Side-chain changes in a nanobody designed against a DUF2249 domain-containing protein

Target, a DUF2249 domain-containing protein from Actinomycetota (possibly one domain of it): MNQPVEILPTAPQPAEPAGHACGCGGHDDADPVLDVRTIPHAIRHATVFGAFDAIAPGGSLVIVAPHAPRPLLAQLAERAPVDVEYLVEGPDAWHVRITRRTVD

Starting binder, a 120-residue nanobody (VHH): QVQLQESGGGLVQAGGSLRLSCAASGSIDNILNMGWYRQAPGKQRELVAAITTAGRAAYANSVKGRFTISRDNAANTVYLQMNSLKPEDTAVYYCNVLVLRPSYGDRDYWGQGTQVTVSS

In silico complex, binder last:
Amino acid sequence: MNQPVEILPTAPQPAEPAGHACGCGGHDDADPVLDVRTIPHAIRHATVFGAFDAIAPGGSLVIVAPHAPRPLLAQLAERAPVDVEYLVEGPDAWHVRITRRTVD
Amino acid sequence: QVQLQESGGGLVQAGGSLRLSCAASGSIDNILNMGWYRQAPGKQRELVAAITTAGRAAYANSVKGRFTISRDNAANTVYLQMNSLKPEDTAVYYCNVLVLRPSYGDRDYWGQGTQVTVSS
Repeated sequence: MNQPVEILPTAPQPAEPAGHACGCGGHDDADPVLDVRTIPHAIRHATVFGAFDAIAPGGSLVIVAPHAPRPLLAQLAERAPVDVEYLVEGPDAWHVRITRRTVD
Repeated sequence: QVQLQESGGGLVQAGGSLRLSCAASGSIDNILNMGWYRQAPGKQRELVAAITTAGRAAYANSVKGRFTISRDNAANTVYLQMNSLKPEDTAVYYCNVLVLRPSYGDRDYWGQGTQVTVSS
């Protein structure tokens, strides 16, 4: 172990956008990510539904898909009220965060 | 484009009831979740209740047992029955719908709001 390589953050950006709300939901354990491109078609829906049902109320799941997964998102919205946020809109991969709406 | 029209707000004494309605029109083929949010003066907008097409509902803890959300899928209308109203329920109530379309529009649509005022 020769030395720490940690570089301290330096100067803040001078042109921060005013009024932009933080994209909240980030915590250190990060939202689970499920890459459906790697799931065999025969078990894809069951796998995604199982992961979605396991999310705590108010929690989020990120789905990675080769195309916008609108049919899958509609099925998830039937299971519970959700918010949907497109993090990456292709062209190679689509990253969609689905948050279960909850109140507690 | 989806247009939302809320109605049913007004002034009511504490302990009273109101029923809010929100009718969706326009490009409404893919309305999924529908819900109600509220914003009191000086506070952030908060979820009150939301409901899926199949009727699965979620409620804020502060309204459970007093408010009931329902929807008429044929009419693309969501309702909020508000019973046992308290002065703390005073707010502008906003209708919200989730629509998933590949190439058009926002994913959530919002109504203009309807005022609910509960006098003590």

The site ran from a target helix (Arg70, Leu73, Ala77, Glu78) through a loop (Ala80, Pro81) into a strand (Val82, Asp83, Val84), and included the target's C-terminal Arg101 and Asp104. The binder's CDR1 lay against Ala77 and Pro81, its CDR2 against Glu78 and Pro81, and its CDR3 against Arg70, Leu73, Val84 and Arg101. Numbering is sequential along each chain, not by an antibody scheme.

All structures and effects on binding reported here were computed, not measured. Each mutant was made from and compared with the baseline, the best design up to that point, which was kept unless a replacement is stated.

Mutant 1. T53S likely made the binder neither tighter nor looser than the baseline. In CDR2, Ser53 kept the hydrogen bond that Thr53 had made to target Glu78, and binder Asp106 gained packing on target Val84. Both side chains carry a hydroxyl, so the threonine methyl appeared dispensable.

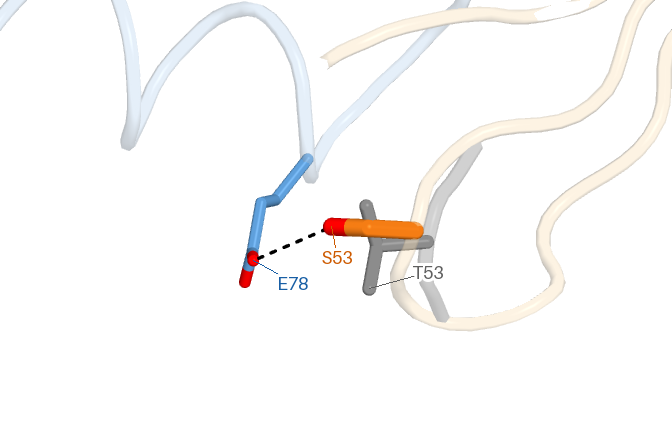
T53S beside target Glu78, with the old side chain gray, the new one orange and target residues blue, as in all close-ups. In every panel, a dashed line is a polar contact in that particular model; a bond that most other predictions lack is treated as absent in the text.

Mutant 2. For L100Y, the computed outcome was negative for binding. Leu100 in CDR3 had packed on target Leu73, whereas the tyrosine mutant could not be placed reliably. A rigid, hydroxyl-bearing ring may have fitted this aliphatic contact poorly.

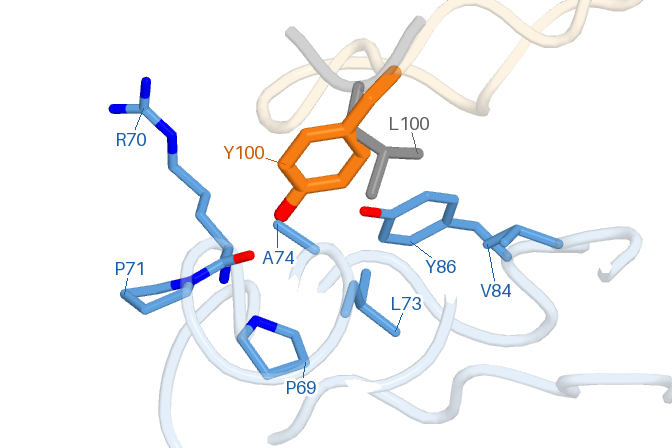
L100Y with target Arg70, Leu73, Val84 and Tyr86.

Mutant 3. With L98I, predicted binding deteriorated sharply. Leu98 in CDR3 had rested on target Val84, and the mutant had no dependable binding mode. Isoleucine matches leucine in size but branches closer to the backbone, suggesting that shape mattered here.

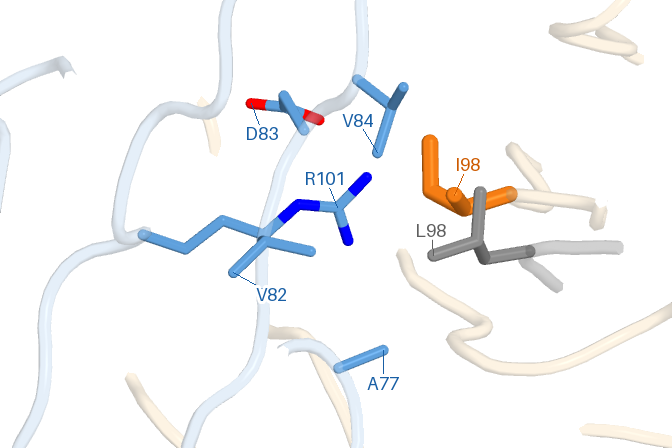
L98I with target Val82, Asp83, Val84 and Arg101.

Mutant 4. L100Q and R107K, when placed in the baseline, shifted modelled binding very unfavorably. The mutant's position on the target was uncertain. In CDR3, Arg107 had made no consistent contact, while glutamine put a polar amide where Leu100 had met target Leu73. That was the more plausible cause, although the changes were not separated.

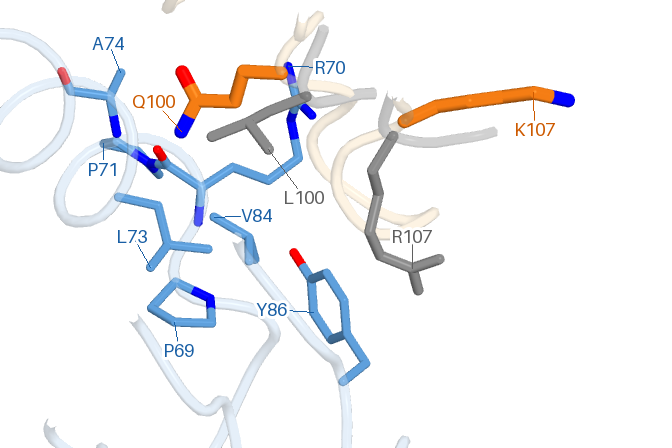
L100Q and R107K, laid onto the earlier design's pose, with target Arg70, Leu73 and Val84.

Mutant 5. L100G with P102S gave far weaker predicted binding than the baseline. These CDR3 changes removed the side chains that had packed on target Leu73 and Arg70, respectively, and no clear complex emerged. Lost nonpolar surface or a more flexible loop could have been responsible.

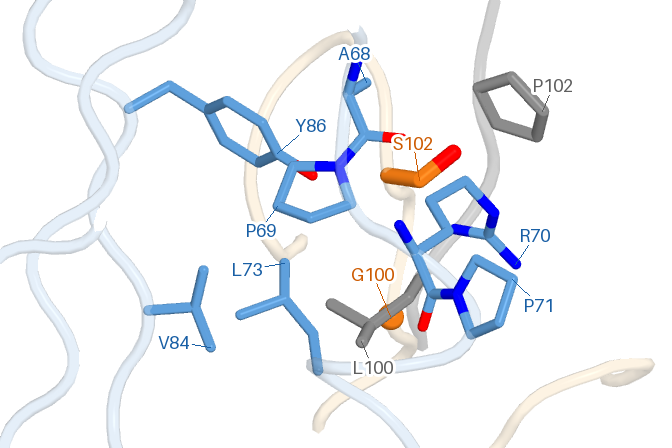
L100G and P102S, laid onto the earlier design's pose, with target Arg70 and Leu73.

Mutant 6. N30D with T52I was expected to weaken the complex greatly. Asn30 in CDR1 had lacked a stable contact, whereas Thr52 in CDR2 had nestled against target Glu78, Ala80 and Pro81. The mutant did not dock convincingly. Isoleucine added bulk and removed a hydroxyl there, but the new charge at position 30 could also have contributed.

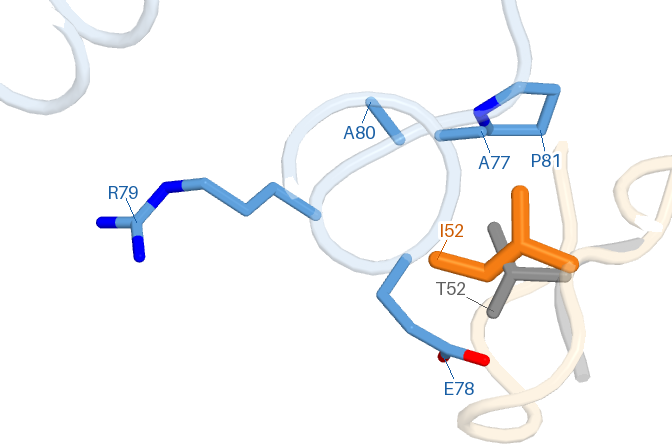
T52I, laid onto the earlier design's pose, with target Glu78, Ala80 and Pro81.

Mutant 7. I51L with T52I likely made the binder looser. Ile51 in CDR2 had only grazed target Pro81, and the mutant's placement was again unreliable. Two losses sharing T52I suggested that the target's helix-to-loop turn suited the smaller, polar threonine, though T52I was never tested alone.

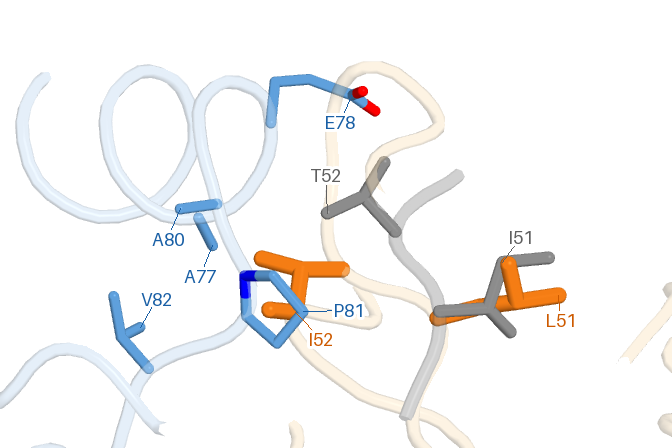
T52I and I51L, laid onto the earlier design's pose, with target Glu78, Ala80 and Pro81.

Mutant 8. For Y59N, the computed outcome was essentially flat. Tyr59 in CDR2 had brushed target Val103, and Asn59 brushed both Val103 and Asp104, while binder Ala58 gained packing on Val103. The ring apparently contributed little at this edge of the site.

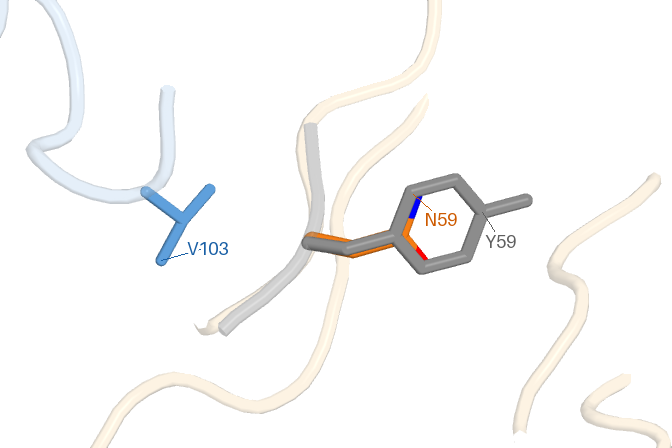
Y59N beside target Val103.

Mutant 9. With L98F and L100G, predicted binding deteriorated severely. The two CDR3 leucines had covered target Val84 and Leu73, and without them no trustworthy complex was obtained. Crowding by the ring or a gap left by glycine could each have explained the loss.

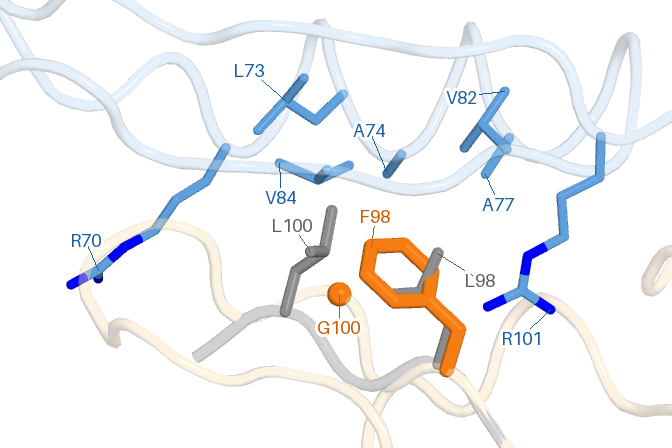
L98F and L100G with target Leu73, Val82, Val84 and Arg101.

Mutant 10. L98Y, placed alone in the baseline, shifted modelled binding very unfavorably. Leu98 had packed on target Val84, but the tyrosine mutant found no well-defined position. Together with L98I, this suggested little room beside the target strand for rings or for branching near the backbone.

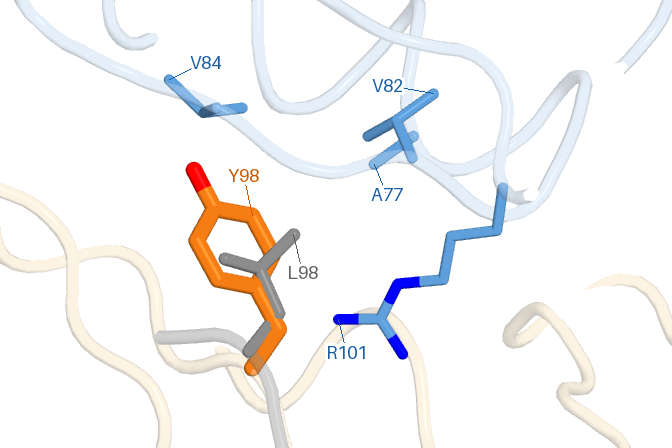
L98Y with target Ala77, Val82, Val84 and Arg101.

Mutant 11. With N30P, predicted binding held about steady. Asn30 had made no lasting contact, and Pro30 only skimmed target Arg70. This peripheral CDR1 position seemed to tolerate even proline's backbone constraint.

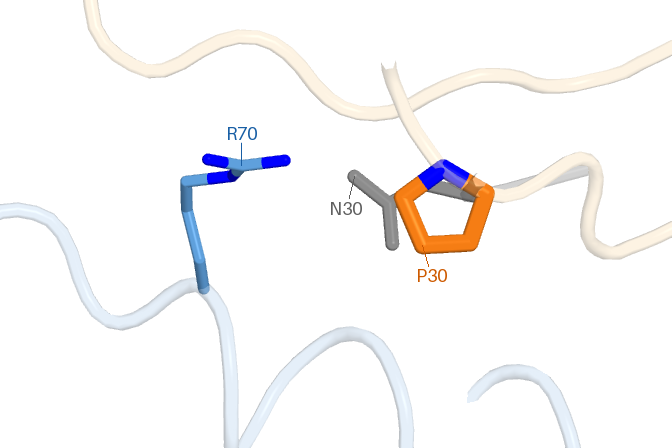
N30P beside target Arg70.

Mutant 12. R56N was expected to leave the complex about as strong as before. Arg56 in CDR2 had hydrogen-bonded to the backbone of target Glu78, and Asn56 bonded to the backbones of both Glu78 and Arg79. Binder Thr52 and Asp106 also added contacts, without net benefit. A neutral amide apparently served as well as a positive charge.

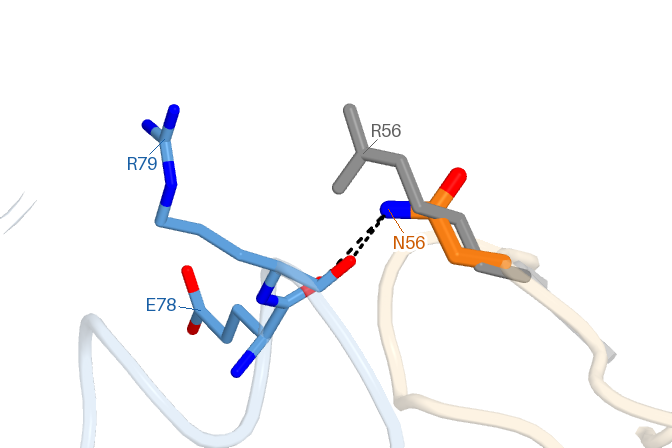
R56N with target Glu78 and Arg79.

Mutant 13. A54T with Y59F likely left the binder neither tighter nor looser. In CDR2, the backbone of Ala54 had hydrogen-bonded to target Glu78, which Thr54 touched only lightly. Phe59, like tyrosine, stayed in marginal contact with target Val103. The contacts did not explain why losing the bond had no evident cost.

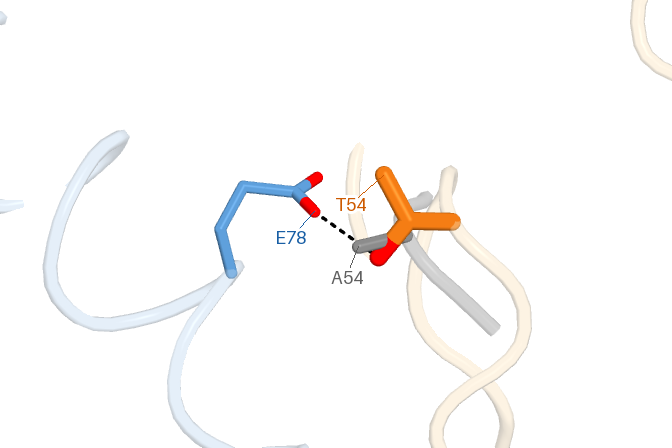
A54T beside target Glu78.

Mutant 14. For L98K, the computed outcome was strongly positive for binding, and this mutant became the baseline. Leu98 had packed on target Val84. Lys98 instead lay along target Asp83 and Arg101 and formed a salt bridge with Asp83, despite the nearby positive charge of Arg101. The unfavorable approach of binder Asp108 to Asp83 disappeared. Binder Leu32 moved from target Ala74 to Val84, Asn33 traded a hydrogen bond to the Ala77 backbone for one to Arg101, and Thr52 gained one to the Glu78 backbone. An unbranched, flexible chain probably fitted where isoleucine and rings had not, while supplying a counter-charge that leucine lacked.

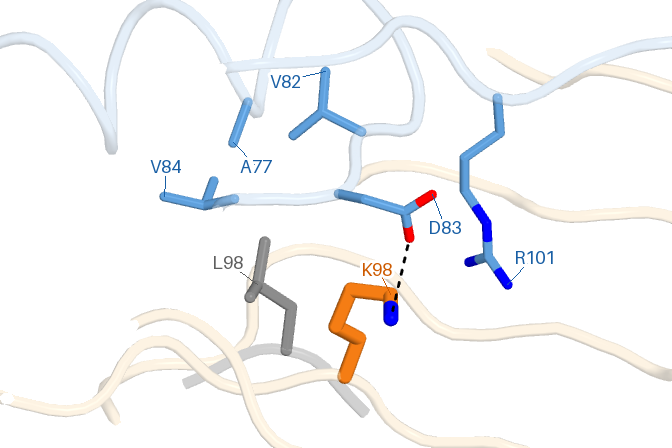
L98K with target Asp83, Val84 and Arg101.

Mutant 15. With G105M, predicted binding fell far below the new baseline. Gly105 in CDR3 had lightly touched target Val84 and Tyr86, whereas Met105 brushed Tyr86 and Glu89. Binder Leu32 lost Val84, Asn33 lost its bond to target Arg101, Ala54 stopped packing on Glu78, and Asp108 again approached the like-charged Asp83. The added side chain seemed to displace the binder, undoing several adjustments that had accompanied L98K.

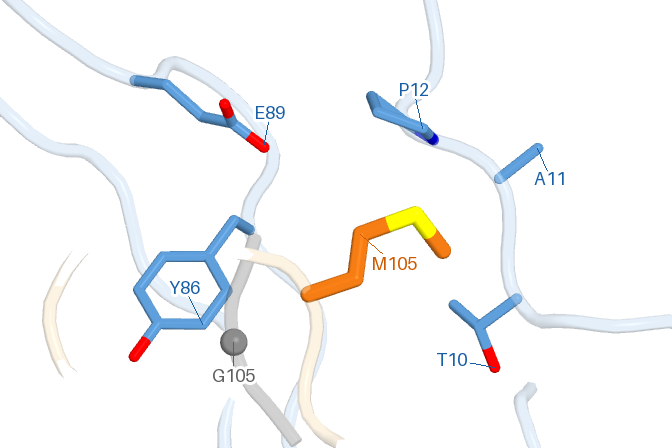
G105M, with the old binder laid onto the new pose, near target Tyr86 and Glu89.

Mutant 16. Y59V and Y104G, when placed in the baseline, shifted modelled binding favorably, and both were carried forward. Val59 remained at the fringe of target Val103, and Gly104 in CDR3 kept the backbone hydrogen bond that Tyr104 had made to target Glu89. Binder Leu100 gained packing on target Arg70, while binder Arg101 lost a backbone bond to target Tyr86. Earlier changes at position 59 had had no evident effect, so glycine may have let CDR3 settle better, but the contacts did not establish which change helped.

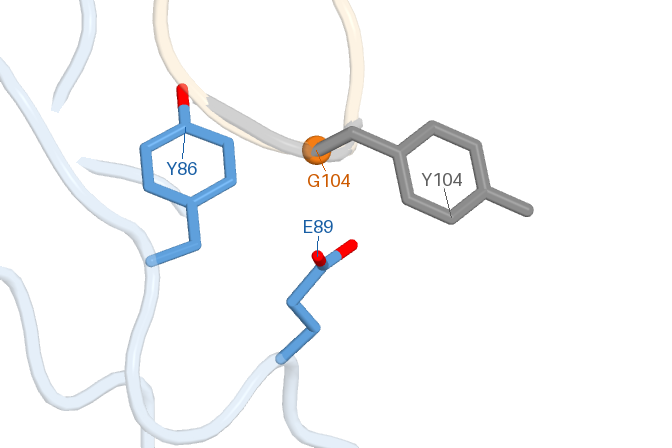
Y104G with target Tyr86 and Glu89.

Mutant 17. L100F gave much weaker predicted binding than the baseline. Leu100 had by now packed among target Arg70, Leu73 and Val84, and the phenylalanine mutant could not be positioned with confidence. Since tyrosine had also lost ground, the ring itself, rather than its hydroxyl, was the likely obstacle.

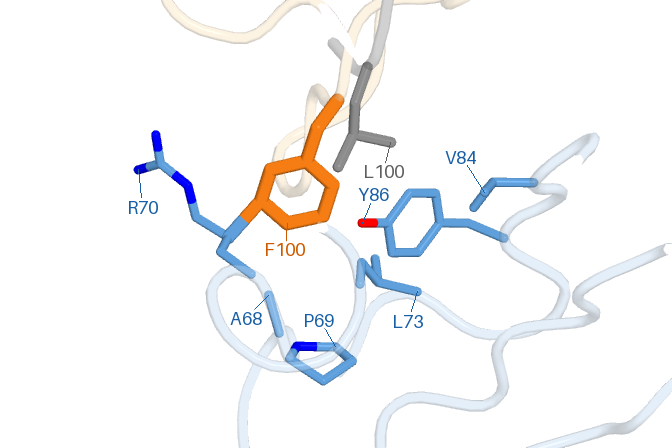
L100F with target Arg70, Leu73, Val84 and Tyr86.

Mutant 18. A58I was expected to strengthen the complex, and it joined the baseline. Ala58 in CDR2 had packed only on target Pro81, whereas Ile58 also reached target Arg101, Thr102 and Val103. Binder Arg101 regained its backbone bond to target Tyr86, and Lys98 no longer crowded the charge of target Arg101, although Leu100 lost its packing on Arg70. The larger aliphatic side chain probably filled space between Pro81 and the target's C-terminal segment.

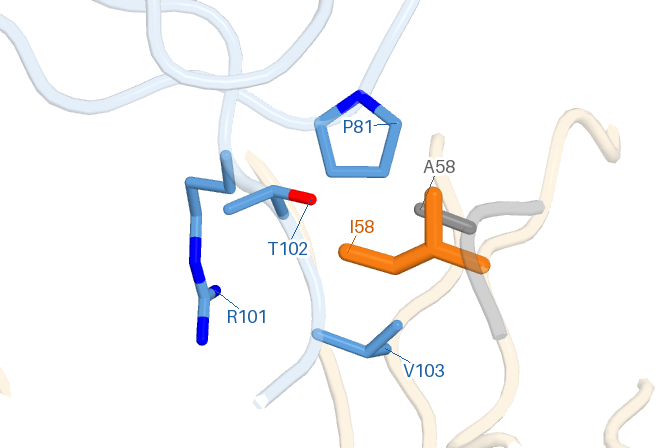
A58I with target Pro81, Arg101, Thr102 and Val103.

Mutant 19. L32F with S103F likely made the binder far looser. Leu32 in CDR1 had packed on target Ala77 and Val84, and Ser103 in CDR3 had hydrogen-bonded to target Glu89. No credible complex was found for the mutant. The first ring may have overfilled a close contact and the second removed a hydrogen-bond donor, but their effects were not separated.

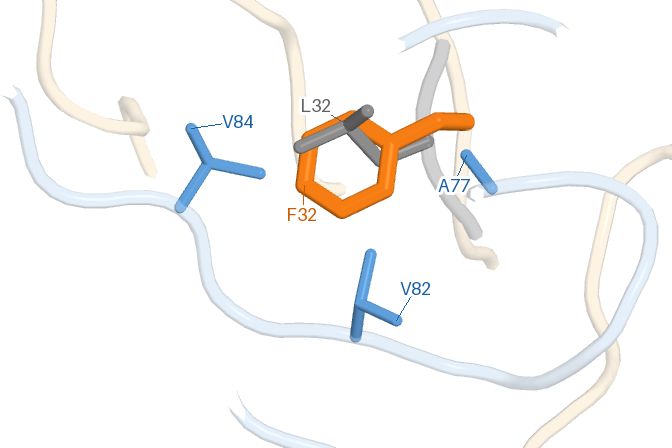
L32F, laid onto the earlier design's pose, with target Ala77, Val82 and Val84.

The best design overall was mutant 18, carrying A58I, Y59V, L98K and Y104G. Its interface was modelled with confidence, and its predicted binding was far better than that of the starting binder.

Final sequence: QVQLQESGGGLVQAGGSLRLSCAASGSIDNILNMGWYRQAPGKQRELVAAITTAGRAIVANSVKGRFTISRDNAANTVYLQMNSLKPEDTAVYYCNVKVLRPSGGDRDYWGQGTQVTVSS

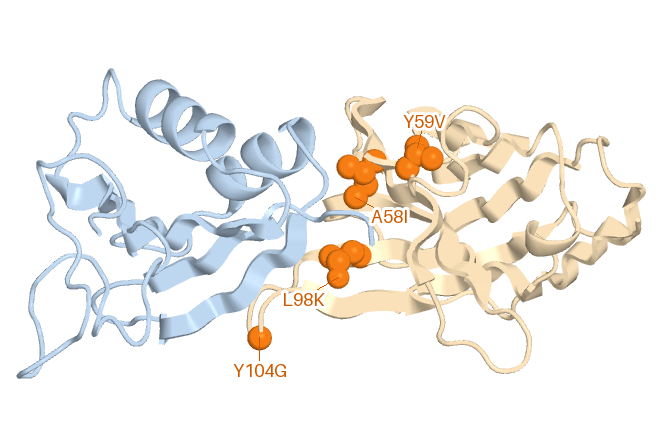
The whole final complex, with the target pale blue, the binder pale orange and the side chains that differ from the start as orange spheres.

Against this target, the predictions favored a slender, positive side chain at binder position 98, paired with target Asp83, and a larger aliphatic one at position 58, spanning target Pro81 and Arg101 to Val103. Leucine was favored at position 100, against target Leu73, Val84 and Tyr86, and glycine at 105. The best model also retained Leu32 on target Ala77 and Val84, Thr52 at the Glu78–Pro81 turn, Pro102 on Arg70, and hydrogen bonds from Asn33 and Tyr37 to target Arg101 and from Ser103 and the Gly104 backbone to Glu89. These residues were not varied individually. Positions 30, 53, 54, 56 and 59 tolerated at least some changes.

The predictions disfavored aromatic rings at positions 98 and 100, isoleucine at 98 and methionine at 105. On the weaker evidence of paired changes, they also argued against isoleucine at 52, glycine or glutamine at 100, and phenylalanine at 32 and 103 together.